# A minibinder on the strands of Curlin

The starting design was a 64-residue minibinder that laid five strands against the strands of its target, Curlin from Alphaproteobacteria.

Target sequence: MTKFLTAATLGLVLAGTIATAAAPQADARTRGRYVSVQGSGGHGYRHARSISRQPGAVSAHRNTQFNNGRGMVSDRNGSWGNGSYQGGATHTTNNGTTFGRSTSVVNNGDGSYTGSVTRTRPDGSTGTRTVTRSRN

Starting binder: DDYILFRFPDDDDVTTIAVLPDGGIIIAENGQPTQAVDPNGRLFFYDPDDPLAARMKKRMEELQ

At one side, Ile4, Phe6 and Phe8 of the binder's first strand covered the target around Tyr113, Gly115 and Val131. The middle strands met the target's Val105 and Tyr85 and brought acidic side chains to its Arg101 and Arg119. At the other side, the fifth strand set Leu43 and Phe45 against the target's Val58.

All structures here were computed, and every effect rests on a prediction model's rating of the interface, not on a measurement.

## The first strand and the loops

The first step, D50Y, left predicted binding about the same. Neither aspartate nor tyrosine kept a lasting hold on the target from this loop position. The binder's neighboring Asp49 gained a salt bridge to target Arg33, to no evident benefit, and the starting design remained the running best.

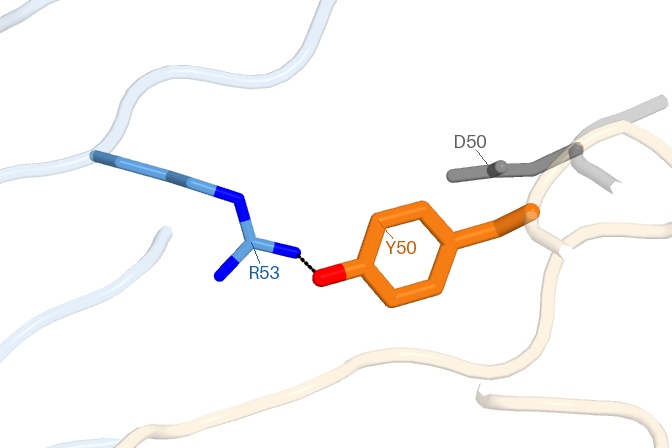
D50Y is shown near target Arg53 with the old binder laid onto the new pose, the old side chain in gray, the new one in orange and the target in blue. Throughout, dashed lines are the polar contacts of just the one model drawn; only those that persist from model to model count as bonds in the text.

With I4D+L20E, the binder was far less likely to bind, by the model. Ile4 had nestled among the target's Tyr113, Arg133, Ser134 and Arg135, while Leu20, on the second strand, had hydrogen-bonded to that same Arg135 through its backbone. Now the model could not place the binder with confidence. Acids might look like natural partners for arginines, but these probably cost nonpolar packing, and either mutation could have been responsible.

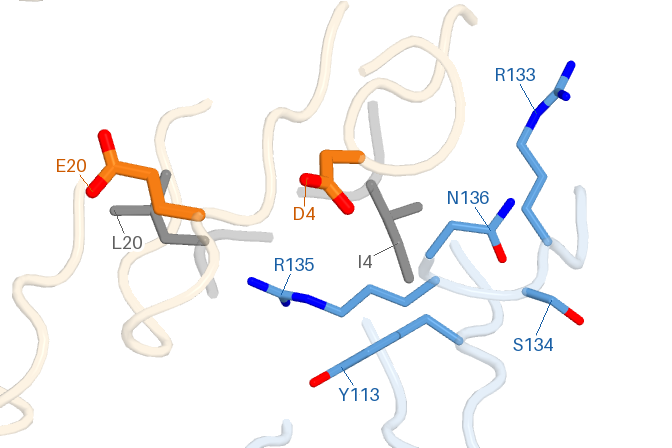
I4D+L20E is shown with target Tyr113, Arg133, Ser134, Arg135 and Asn136.

Next, I4L+D50Y came out behind in the prediction. Leu4 still reached the target's Tyr113, Ser134 and Arg135 but not Arg133, and the binder's Phe6 lost touch with target Thr114. Tyr50 again found no regular partner. Since D50Y alone had been neutral, leucine was the likely cause, suggesting that shape mattered here as well as hydrophobicity.

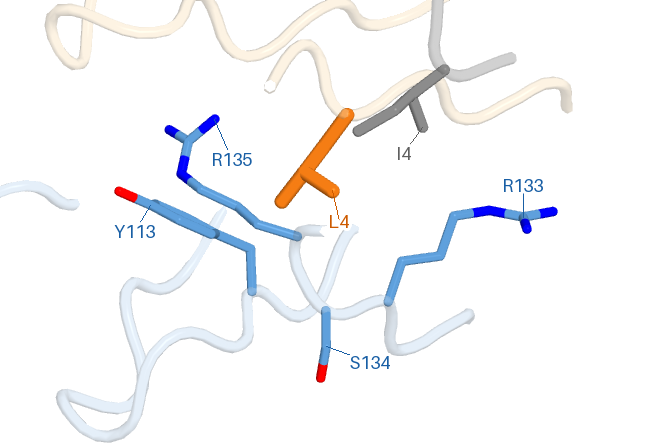
I4L appears among target Tyr113, Arg133, Ser134 and Arg135.

L5E made no real difference to the prediction. This first-strand residue held target Arg133 through a backbone hydrogen bond, which glutamate could make just as leucine had. Contacts gained elsewhere, including one from the backbone of binder Thr34 to target Arg76, brought no advantage, so the starting design stayed in place.

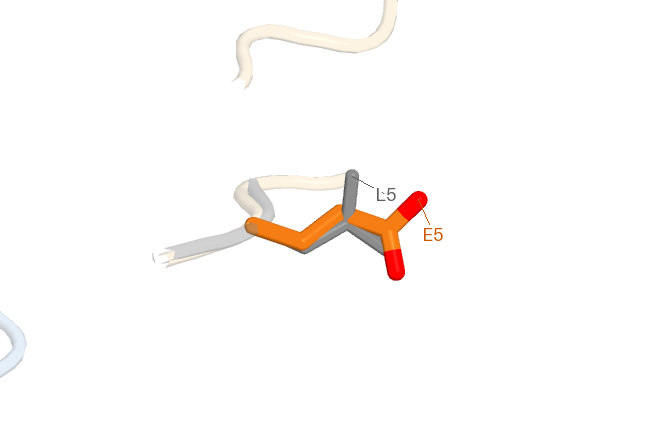
L5E is shown with no target residue near enough to be drawn.

## The fifth strand and the charged margins

L43V was predicted to boost binding and became the running best. On the fifth strand, valine kept leucine's backbone hydrogen bond to target Arg53 and its packing against Val58, Gly78, Ser79 and Tyr85, giving up only Ala57. The binder's Gln35 also settled against target Tyr85. Valine is compact and branches close to the backbone, a shape that favors strands, so it may have seated this edge better.

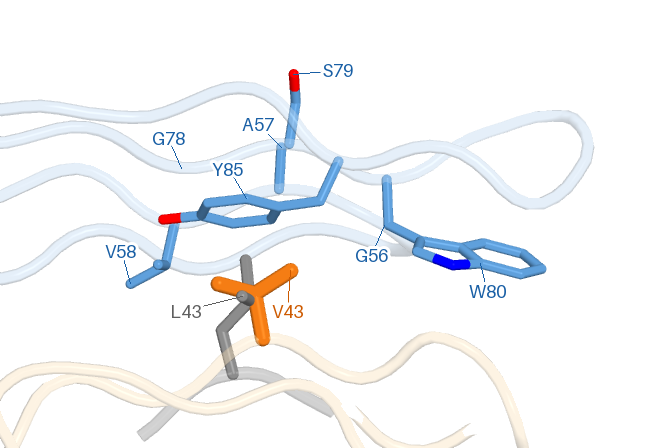
L43V is shown with target residues including Ala57, Val58, Gly78, Ser79 and Tyr85.

On the second strand, D13Y came out level in the prediction and was not kept. Aspartate's salt bridges to target Arg101 and Arg119 gave way to a ring lying against Arg101. The binder's Thr15 and Glu29 let go of that arginine while its Asp10 paired with it, perhaps making up the loss.

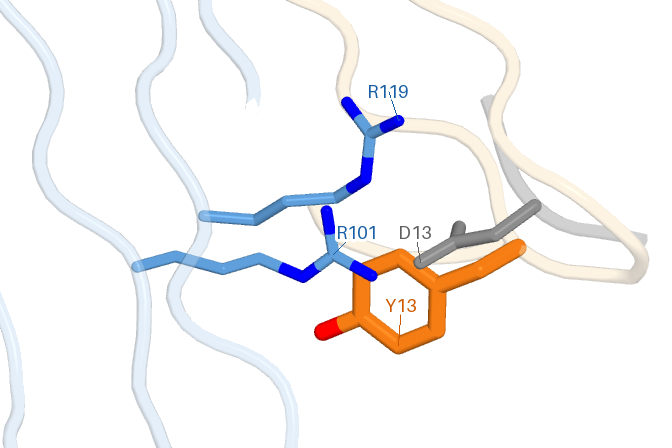
D13Y appears beside target Arg101 and Arg119.

The design with F45L was predicted to bind better, and this mutation joined L43V in the running best. Leucine stayed against the target's Val58, Ser59 and Arg76 but did not reach Ala60 or Asn77 as the ring had. Meanwhile, target Arg76 gained a hydrogen bond with the backbone of binder Tyr46 and a salt bridge with binder Asp47. Removing the bulky ring plausibly let the end of the fifth strand draw closer to that arginine.

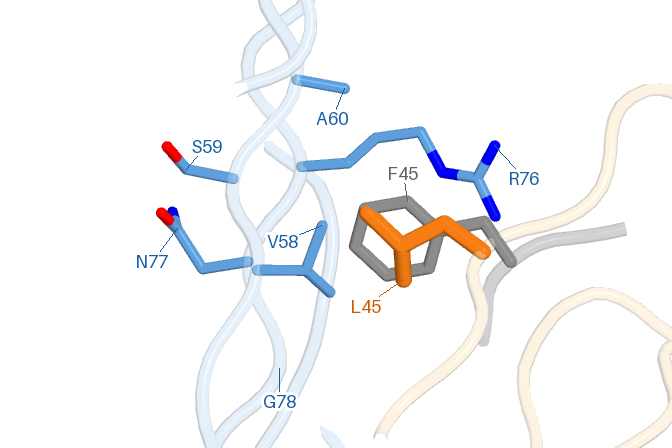
F45L is shown with target Val58 to Ala60 and Arg76 to Gly78.

R42K neither boosted nor diminished predicted binding, and was set aside. Arg42, also on the fifth strand, sat close to the target's Arg53. Lysine put another positive charge in the same place, so any repulsion presumably persisted.

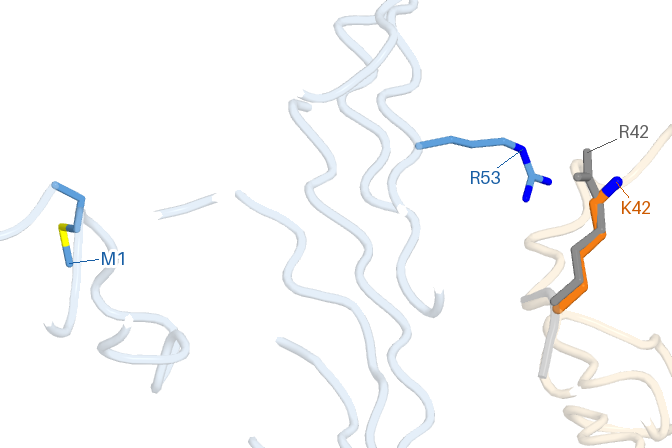
R42K is drawn with target Met1 and Arg53.

The pair V43I+L45Q roughly tied with the running best in the prediction, without replacing it. Ile43 kept the backbone bond and most of valine's packing, exchanging target Tyr85 for Trp80. Gln45 left leucine's partners for the target's Ile51 and Ala60. Elsewhere, binder Glu29 gained a salt bridge to target Arg76, while binder Pro9 and Thr34 lost backbone bonds. These changes may have offset one another.

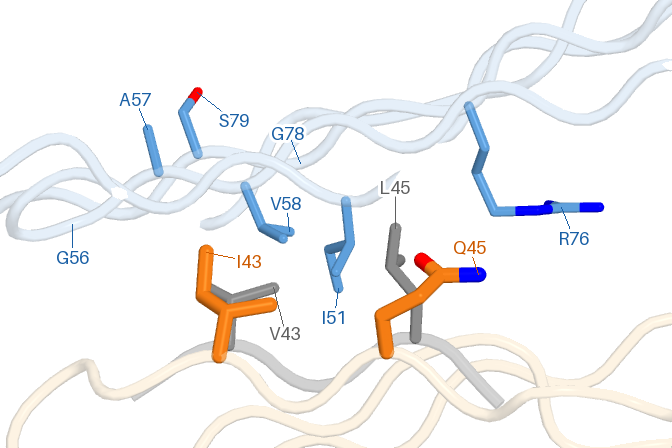
V43I+L45Q is shown with target residues including Ile51, Val58, Arg76, Gly78 and Ser79.

At the tip of the binder's chain, D1M had no appreciable effect on predicted binding and was dropped. Aspartate had only grazed target Arg135, and methionine made no consistent contact, so there was apparently little at stake.

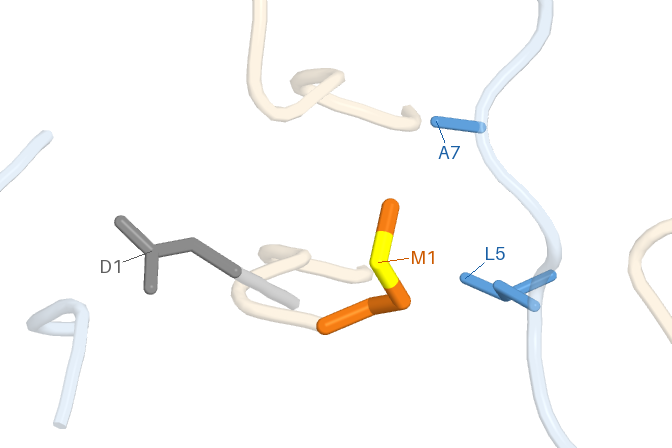
D1M is shown near target Leu5 and Ala7, with the old binder laid onto the new pose.

## The middle strands and the patch around target Gly115

With E29W, the binder was about as likely to bind, by the model, and the running best stood. On the third strand, glutamate had both leaned on target Arg101 and paired with its charge. Tryptophan lay against the target's Arg101 and Ala89. Aromatic rings associate well with arginine, so packing may have stood in for the salt bridge.

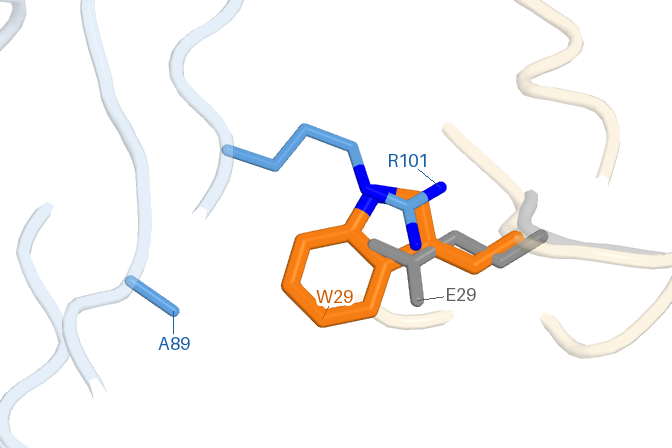
E29W appears with target Ala89 and Arg101.

D13S+V19I also left the prediction essentially unchanged and was not carried forward. Ser13 hydrogen-bonded to target Arg101, replacing aspartate's salt bridges to Arg101 and Arg119. Farther along the second strand, the larger Ile19 kept valine's contact with target Tyr113 and added Val105. The binder shifted as a whole, and its Arg42 was no longer beside target Arg53, which made individual contributions hard to separate.

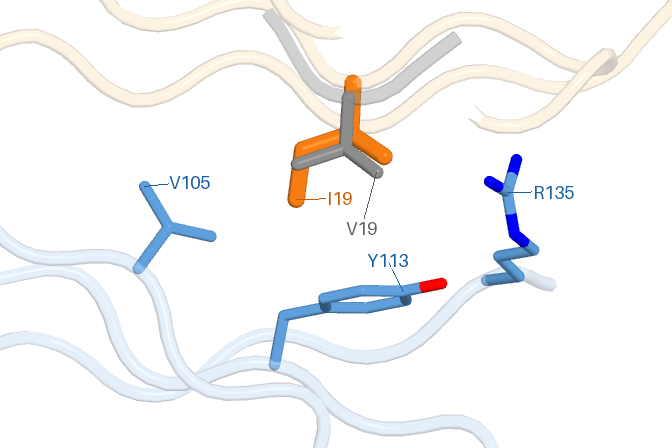
V19I is shown with target Val105, Tyr113 and Arg135.

F6P was predicted to diminish binding severely. Phe6 had covered the target's Tyr113, Gly115, Val131 and Arg133 from the middle of the first strand, and with proline no reliable arrangement of the complex emerged. Proline lacks a backbone amide hydrogen and fits poorly within strands, so it probably distorted this one besides removing the ring.

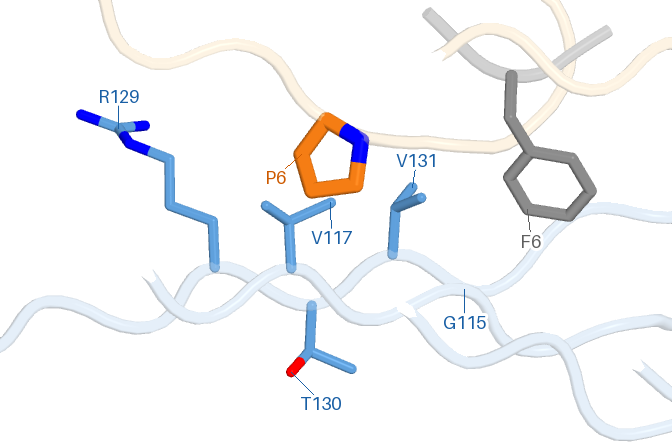
F6P is shown with target Gly115, Val117 and Arg129 to Val131, with the old binder laid onto the new pose.

The next step, E29D+V37L, came out even in the prediction, and neither mutation was kept. The shorter Asp29 still paired with target Arg101, though it no longer rested against it. On the fourth strand, Leu37 retained valine's contact with target Trp80 but lost Tyr85. Binder Asp13 also lost its salt bridge to target Arg119. This region seemed tolerant of changes in length that preserved chemical character.

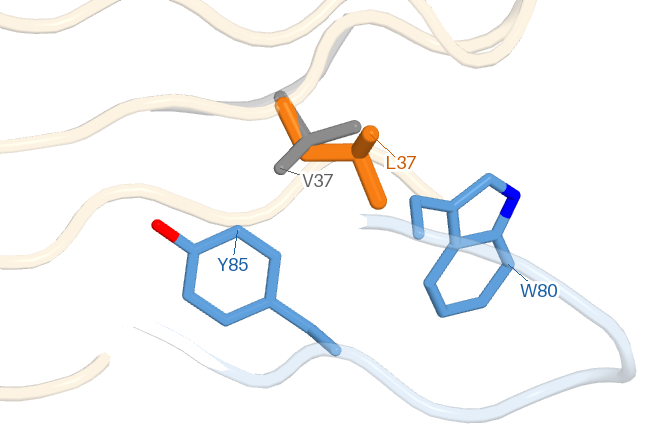
V37L is drawn beside target Trp80 and Tyr85.

The F8W variant was predicted to bind worse. Tryptophan covered much the same target surface as phenylalanine, including Gly115, Val117, Arg129 and Val131, and traded Thr130 for Ser116. However, binder Pro9 lost its backbone bond to target Arg129, and contacts came and went as far away as the fifth strand. The larger ring may have nudged the first strand out of its close fit.

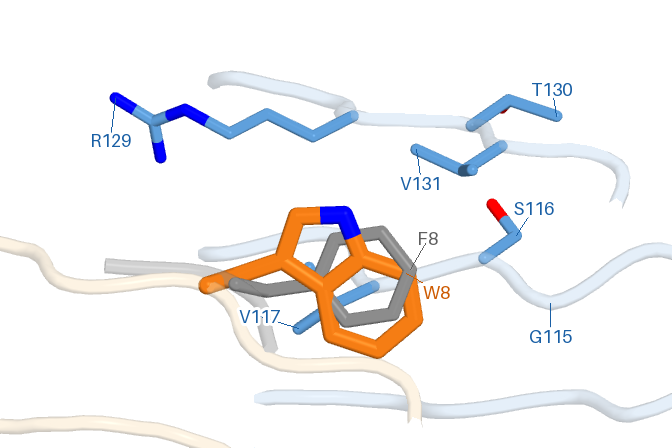
F8W is shown with target Gly115 to Val117 and Arg129 to Val131.

I4M+F6L held predicted binding steady, leaving the running best as it was. Met4 reached all of isoleucine's partners, including the target Arg133 that leucine had missed at this position. Leu6 kept the target's Val131 and Arg133 but gave up Tyr113 and Gly115. At least alongside methionine, a nonpolar side chain without a ring seemed sufficient at position 6.

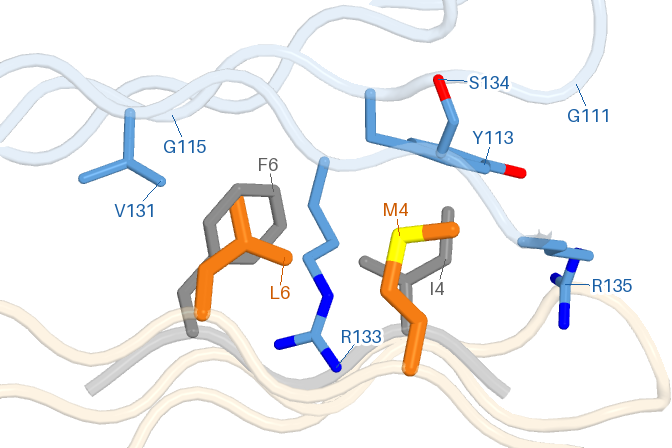
I4M+F6L appears with target residues including Tyr113, Gly115, Val131, Arg133 and Arg135.

D13T+Y46L came out ahead in the prediction and became the running best. Thr13 rested against target Arg101 without aspartate's salt bridges, and binder Thr15 lost its hydrogen bond to that arginine. In the adjacent loop, binder Asp11 picked up a salt bridge to target Arg119. On the fifth strand, Leu46 kept tyrosine's backbone bond to target Arg76, and binder Leu45 reached target Asn77. Threonine's preference for strands might have helped, but neither mutation was tried alone, so the credit belonged to the pair.

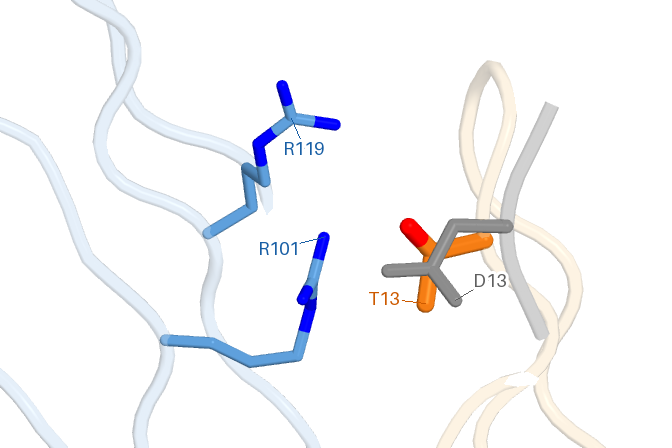
D13T is shown beside target Arg101 and Arg119.

I4N+F6Y made the binder less likely to bind, by the model. Asn4 only brushed the target's Arg133 and Arg135, where isoleucine had fitted snugly, and binder Asp2 lost its backbone bond to that Arg135. Tyr6 hydrogen-bonded to the backbone of target Tyr113 and stayed against Val131 and Arg133, but lost phenylalanine's packing from Tyr113 to Gly115. The new bond apparently could not repay the lost nonpolar contact.

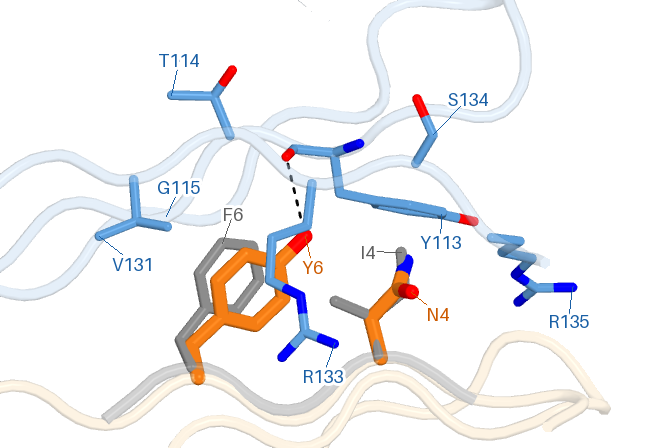
I4N+F6Y is shown with target Tyr113 to Gly115, Val131 and Arg133 to Arg135.

## The whole interface

The best design overall carried D13T+L43V+F45L+Y46L. Its interface was modelled with confidence, and it was predicted to bind far better than the start.

Final binder: DDYILFRFPDDDTVTTIAVLPDGGIIIAENGQPTQAVDPNGRVFLLDPDDPLAARMKKRMEELQ

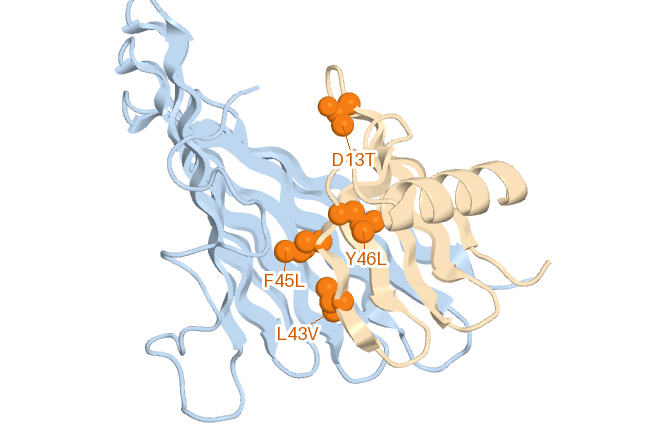
The final complex shows the target in pale blue and the binder in pale orange, with side chains that differ from the start as orange spheres.

The predictions favored a nonpolar first strand, with the binder's Ile4, Phe6 and Phe8 covering the target around Tyr113, Gly115 and Val131. Methionine at 4 together with leucine at 6 was tolerated. The changes to avoid were proline at 6, tryptophan at 8, probably leucine at 4, and the polar pairs I4D+L20E and I4N+F6Y.

On the binder's fifth strand, they favored modest size: valine at 43 and leucine at 45 against target Val58, with backbone bonds to the target's Arg53 and Arg76. Between these edges, the best design kept aliphatic side chains at 17, 19, 25, 27 and 37, and had threonine at 13, favored jointly with leucine at 46. Its acids at 10, 11, 29 and 47 met the target's arginines, although the salt bridges from 13 and 29 were each replaceable. For this arginine-rich target, the predictions favored well-fitted nonpolar side chains on unbroken strands, with negative charge kept to the margins.